Recognition of an Entamoeba RWD domain-containing protein by a nanobody

The surface covered by the nanobody on this Entamoeba RWD domain-containing protein consisted of a helical face near the N-terminus, the neighbouring strands and an acidic loop. All structures and binding effects described here were predicted by computation, and none was measured in a laboratory.

Target sequence: MSVKKPRFAVLLEDCENGQHGNLTFVSYFLQNEDDTSLSNWNGEFLFKDGSSLSFTVKCPEQYPAEVPEVTFKKVPRCTSKIQFNRNTISPVCQICKDWLNIDYNKRNLDALFTLIHDNLK

Starting nanobody sequence: QVQLQESGGGTVQPGGSLKLSCSAAPEGPLSRFFVGWFRQAPGQEREFVAGINAGDGNTYYADSVKGRFTISRDNAMNAVYLQMNSVKAEDTAVYYCAAYERVRVDGGYGLIPYWGQGTQVTVSS

Structure prediction before any mutation:
């Protein structure tokens, strides 16, 4: 528990979590067959009215010490806790700070998408 | 689709060495998969130990085993090995290998792990 998981182990868990569909409001998976780094993802938020919102994720070299880069196809309506630089969530916004405050070994994509989802309108 | 067979487990004294093997039939070449070693002690969650990437052979280690364990791949034998040196009591666990197959899904790719049945490593005097 006190030993930090290596980056690659967290990404393997992210793959399993995405495949198992633990979150009903989001679907996410790897972009490319050849990406052995497991760093580049596609996803969609799913809303109750049947609409969806597509995004991509780029996990940085220092993941999960640094927040993933999340870029939306269209900038969604959201609370002030999410700020955008163009279509990409700004790493200095409140939800990114909240994610970085999660215990290191519990930081993952499910946790990030939960924070984002809670702040979409 | 990939069936994995672990071997090499047993009892070893603290400070000793042990080599674990993970092999598959030739139709499932392990060089095409990320192959990882994981371990689980009773009452604990399974934890990542070491892994070797498909193709390029880049390796990854948990901090608890860095400098003591070495993962390697032998493509001719279609096997992945975990060399365990300077073993400690806390290394006692069932060790599993897993091969992660990349699979096409709608809109991208997922990874499906195939697990071996495990091999017991016991560090005791």
């Amino acid at each position: 528990m006190s030993v930090k998981k290596p980056r690659f182990a967290v990404l393997l868990e992210d793959c399993e979590n995405g495949q198992h569909g633990n979150l009903t409001f989001v679907s996410y998976f790897l972009q490319n067959e050849d990406d052995t780094s497991l760093s580049n993802w596609n996803g969609e938020f799913l809303f109750k009215d049947g609409s969806s919102l597509s995004f991509t994720v780029k996990c940085p070299e220092q993941y999960p010490a640094e927040v993933p880069e999340v870029t939306f196809k269209k900038v969604p309506r959201c609370t002030s806790k999410i700020q955008f630089n163009r279509n990409t969530i700004s790493p200095v916004c409140q939800i990114c700070k909240d994610w970085l405050n999660i215990d290191y070994n519990k930081r993952n994509l499910d946790a990030l998408f939960t924070l984002i989802h809670d702040n979409l309108k | 689709q990939v069936q994995l067979q672990e071997s090499g487990g047993g009892t070893v004294q603290p400070g000793g060495s042990l080599k674990l093997s993970c092999s598959a039939a030739p139709e499932g070449p392990l060089s095409r998969f990320f192959v990882g070693w994981f371990r689980q002690a009773p009452g604990q969650e399974r934890e990542f130990v070491a892994g070797i990437n498909a193709g390029d052979g880049n390796t990854y280690y948990a901090d608890s085993v860095k400098g003591r364990f070495t993962i390697s791949r032998d493509n001719a034998m279609n096997a992945v090995y975990l060399q365990m040196n300077s073993v400690k009591a806390e290394d006692t666990a069932v060790y599993y290998c897993a091969a992660y197959e990349r699979v096409r899904v709608d809109g991208g790719y997922g990874l499906i792990p195939y697990w071996g049945q495990g091999t017991q490593v016991t560090v005791s005097s």

Residues are numbered sequentially along each chain, without an antibody numbering scheme. Binder F34 in CDR1, F48 in the framework and Y60 in CDR2 lay against the target's N-terminal region, around F8, while CDR3 reached from the helix to the strands and loop. Each step was made on the current lead, initially the starting design.

With the CDR3 edits L111→Y/P113→K, predicted binding fell sharply. Binder L111 had packed against target C15 and L38, and P113 against target E16. The variant could not be placed reliably on the target. Tyrosine may have been too bulky, or the backbone may have needed proline's rigidity, and the nearby acid offered lysine no evident rescue.

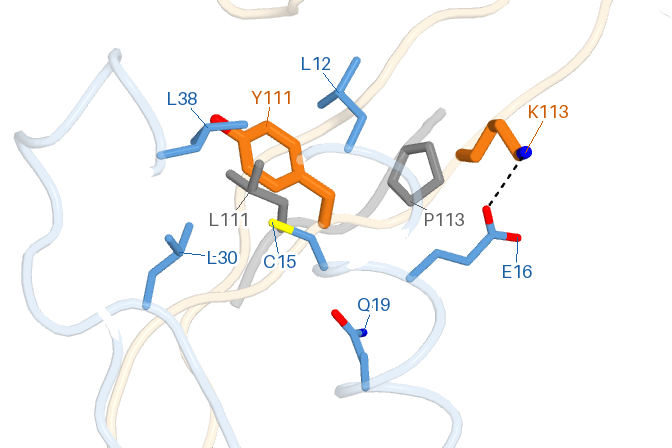
L111→Y/P113→K near target C15, E16 and L38, with old side chains gray, new ones orange and target residues blue. The close-ups each come from a single predicted structure, whose polar contacts are dashed; the text counts only contacts that most of the models share.

After G108→S/L111→N, modelled binding moved far below that of the current lead. Binder G108 had only grazed target F29 and L30, and again no dependable binding geometry emerged. Asparagine is close to leucine in size but polar, so it was plausibly a poor partner for target C15 and L38, although losing the flexible glycine may also have mattered.

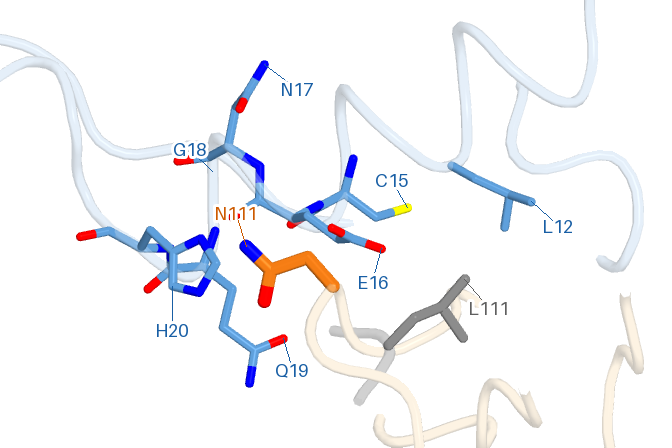
L111→N, laid onto the earlier design's pose, near target L12, C15, E16 and Q19.

Introducing Y100→W/D106→E in CDR3 lowered predicted binding. Tryptophan kept the tyrosine's packing on target L12 and E16 and its hydrogen bond to E16, while either acid at 106 merely brushed target F29. Contacts appeared elsewhere, but binder R102 lost a hydrogen bond to the target D35 backbone and binder Y109 left target Q31. The larger ring may have shifted the fit, though the contacts gave no clear cause.

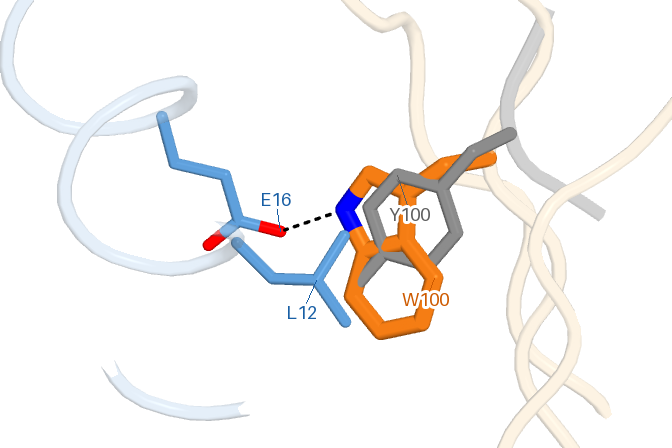
Y100→W beside target L12 and E16.

Between N53→V/R102→M and the current lead, the computed advantage went to the variant by a wide margin. In CDR2, N53 had hydrogen-bonded to the target T36 backbone, whereas valine packed on T36 and F8. In CDR3, methionine gave up arginine's bonds to the backbone of target E33 and D35, stayed against E33 and reached L30. Binder F48 also gained target F8. Burying nonpolar surface was apparently worth more than these hydrogen bonds, and both edits were carried forward.

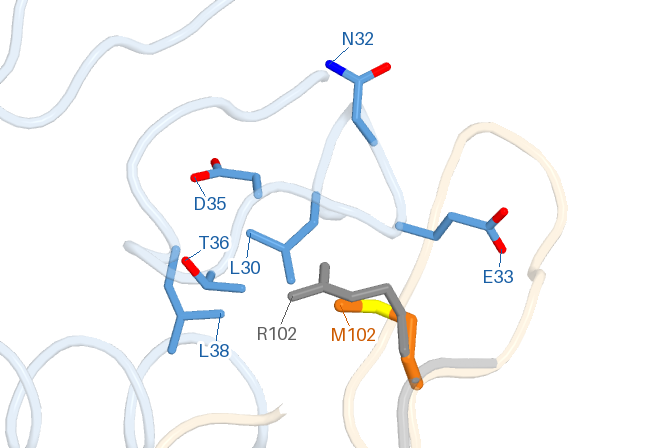
R102→M among target L30, E33, D35 and T36.

The next step, Y100→T/Y109→H, was predicted to be strongly affinity-reducing. Binder Y100 had gripped the helix, while Y109 had made a backbone-to-backbone hydrogen bond with target L30 and rested on Q31, N32 and E33. The variant had no trustworthy placement. Smaller side chains probably weakened these two separate CDR3 footholds at once.

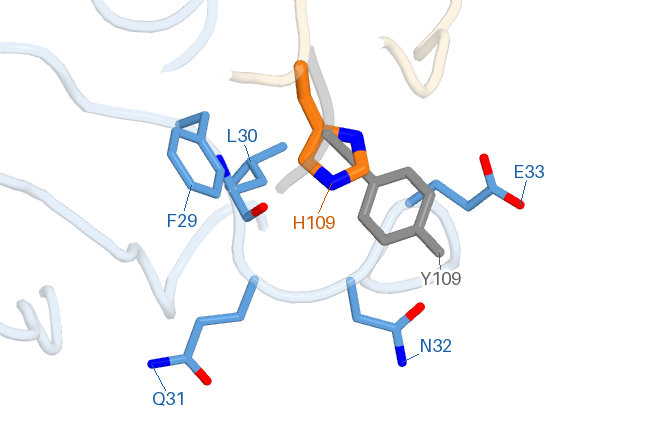
Y109→H beside target L30, Q31, N32 and E33.

With F34→I/Y109→F, predicted binding went up. In the current lead, binder F34 touched target F8, T36 and L38, and isoleucine retained only F8. Phenylalanine at 109 preserved all the tyrosine's contacts, suggesting that the hydroxyl was dispensable. The contacts did not account for the gain, and the pair passed together into the current lead.

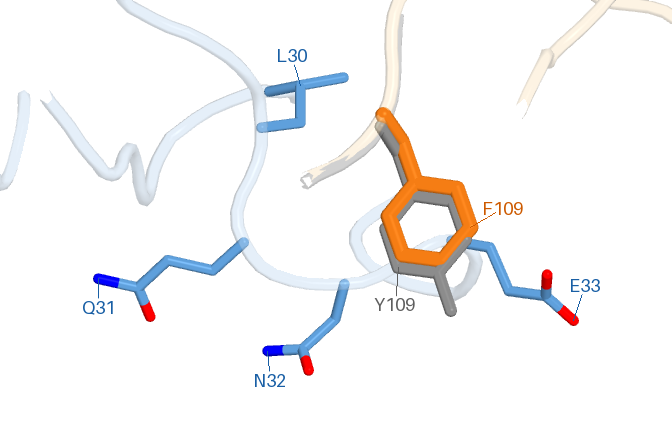
Y109→F against target L30, Q31, N32 and E33.

Modelled binding after V53→Y/L111→I moved steeply downward. Tyrosine at 53 kept target F8 and T36 and added S37, but isoleucine at 111 held only C15, losing L38. Binder F48 also parted from target L12. The large ring may have crowded the interface, or isoleucine, which branches nearer the backbone than leucine, may have fitted its site poorly.

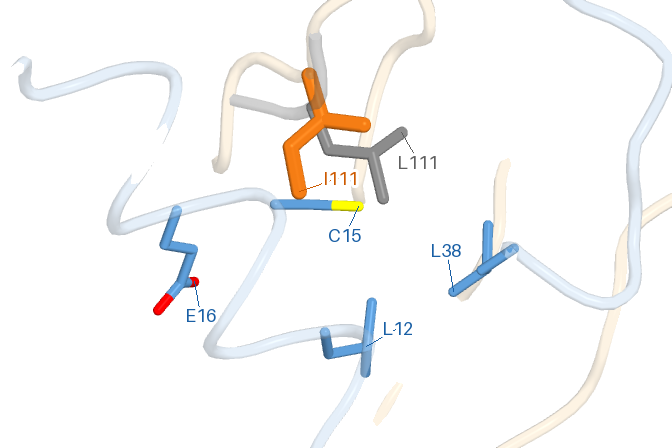
L111→I near target L12, C15 and L38.

Introducing F109→Y/G110→A raised predicted binding, and this variant became the current lead. The restored tyrosine made the same contacts as phenylalanine. Binder G110 had skimmed target Q19, whereas alanine skimmed F29, and binder I112 now packed on Q19. Alanine may have steadied CDR3 by restricting its backbone, although its effect was not separated from that of the returning hydroxyl.

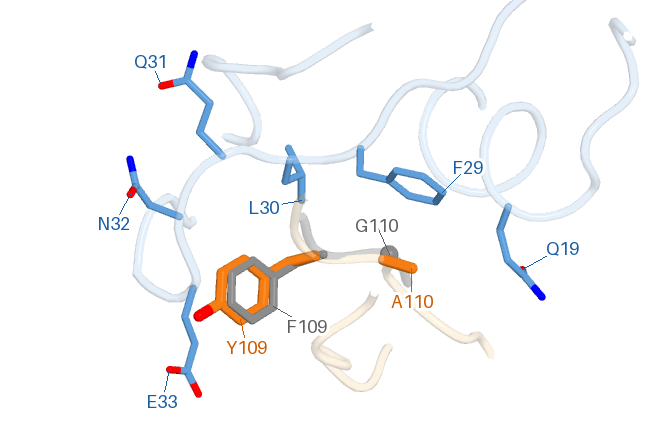
F109→Y/G110→A near target Q19, F29 and L30 to E33.

Set against Y60→L/Y100→L, the current lead held a large computed advantage. Leucine at 60 still touched target F8. Leucine at 100 kept target L12 but lost both the packing and the hydrogen bond to E16. Despite new contacts from binder I34 and F38, binder V53 left target F8 and binder F48 left target L12. Nonpolar character alone seemed insufficient to replace the two tyrosines.

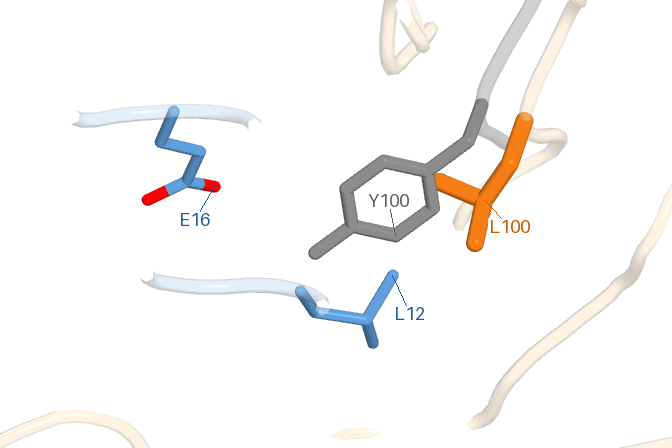
Y100→L beside target L12 and E16.

The pair Y60→V/L111→I was classed by the model as strongly affinity-reducing. Valine remained against target F8. Binder L111 by now touched target C15, L30 and L38, and isoleucine again failed to reach L38. Binder I34 picked up that residue, but F48 lost target L12 and I112 lost target Q19. The repeated loss suggested that leucine's shape mattered, though the smaller side chain at 60 may have shared the cost.

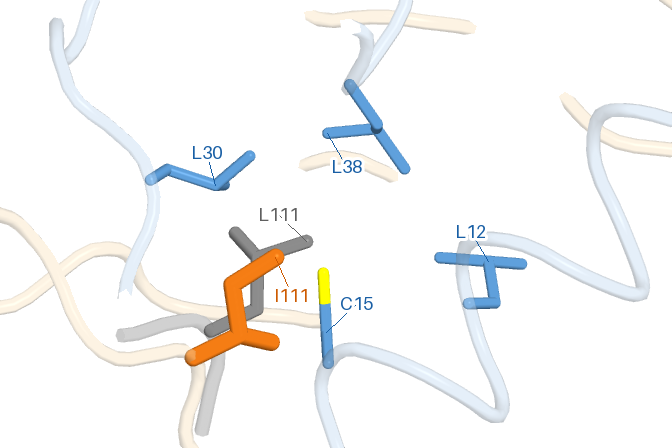
L111→I among target C15, L30 and L38.

With G28→N/R104→S, predicted binding stayed about where it was. Neither position, in CDR1 and CDR3 respectively, made a lasting contact with the target before or after, which probably explained the tolerance. The edits were not retained.

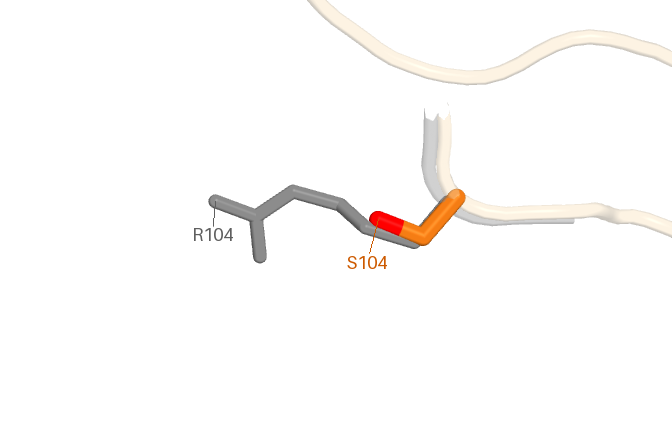
R104→S, with no target residue near enough to be drawn.

After I34→V/Y100→N, modelled binding moved downward. Valine preserved the contact with target F8, but asparagine scarcely reached target L12 and lost E16 altogether. The change at 100 was the likelier cause, since a short amide could not readily combine the tyrosine's broad packing with its distant hydrogen bond.

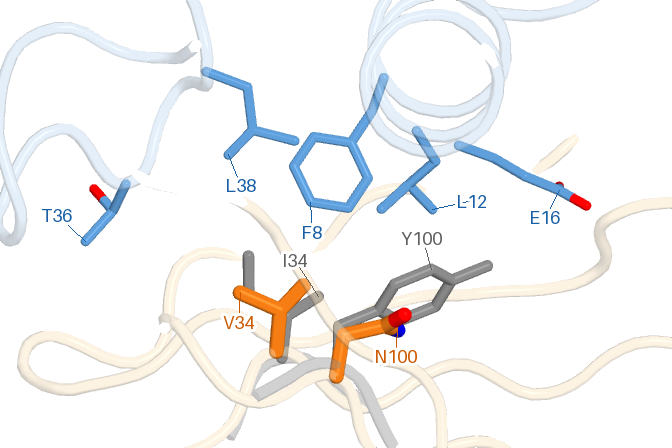
I34→V/Y100→N near target F8, L12 and E16.

Introducing G107→W/Y109→M lowered predicted binding greatly. Tryptophan packed on target F29, but the backbone hydrogen bond from binder G107 to target N42 disappeared. Methionine kept the backbone bond to target L30 and packed on L30, N32 and E33, though no longer on Q31. The added nonpolar contacts, including binder I34 on target L38, apparently could not offset the lost bond and the lost ring at 109.

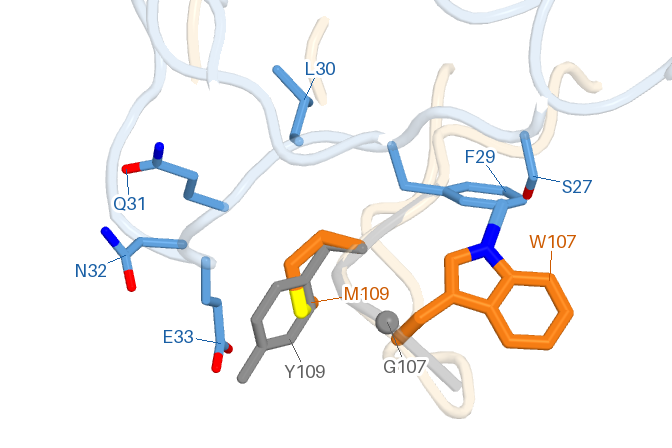
G107→W/Y109→M along target F29 to E33.

In the comparison with G107→N/G108→E, the predicted advantage stayed with the current lead. Asparagine lost the backbone bond to target N42 and only brushed Q31. Glutamate, replacing a glycine that had lightly touched target F29, L30 and N42, packed on F29 and N42 and formed its own hydrogen bond to N42. That this did not compensate suggested the glycines allowed a backbone shape that other residues adopted less easily.

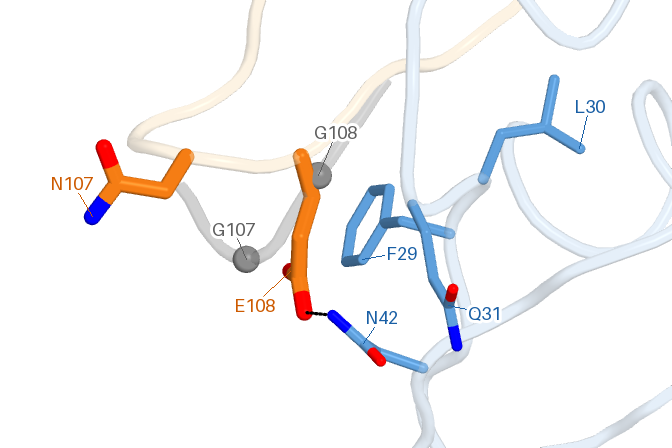
G107→N/G108→E near target F29, Q31 and N42.

The pair G108→Y/Y109→K was predicted to reduce affinity severely. Tyrosine packed on target F29, while binder V105 lost F29 and binder G107 lost its bond to target N42. Lysine still lay along target Q31 to E33, but bonded to the Q31 backbone, and the backbone pairing with L30 was gone. Although binder I34 gained target L38, this stretch of CDR3 appeared to have been pushed off its footing.

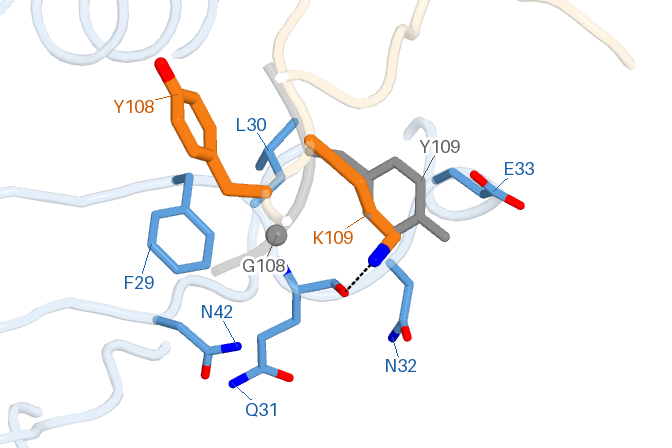
G108→Y/Y109→K near target F29, L30, Q31 and N42.

The best design overall carried F34→I/N53→V/R102→M/G110→A, with tyrosine restored at 109. Its interface was modelled with confidence, and it was predicted to bind far better than the starting nanobody.

Final nanobody sequence: QVQLQESGGGTVQPGGSLKLSCSAAPEGPLSRFIVGWFRQAPGQEREFVAGIVAGDGNTYYADSVKGRFTISRDNAMNAVYLQMNSVKAEDTAVYYCAAYEMVRVDGGYALIPYWGQGTQVTVSS

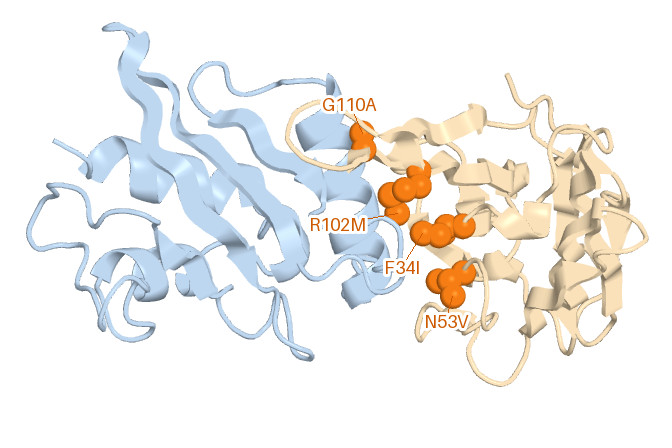
The whole final complex, with the target pale blue, the binder pale orange and side chains that differ from the start as orange spheres.

Because the edits came in pairs, preferences at single positions remained inferences. The predictions favored a nonpolar cluster around target F8, formed by binder I34, F48, V53 and Y60. In CDR3 they favored tyrosine at 100 to cover target L12 and hydrogen-bond to E16, methionine at 102 against target L30 and E33, and leucine at 111 to span target C15, L30 and L38. They also favored glycines at 107 and 108, with the backbone bond to target N42 intact, then tyrosine or phenylalanine at 109, paired by its backbone with target L30, and alanine at 110.

The predictions disfavored variants that replaced Y60, Y100 or L111, even with similar residues, or that put a large ring at 53, side chains at 107 or 108, or histidine, methionine or lysine at 109. On this surface, well-fitted nonpolar packing and preserved CDR3 backbone bonds appeared to count for more than extra bulk or positive charge near the target's acids.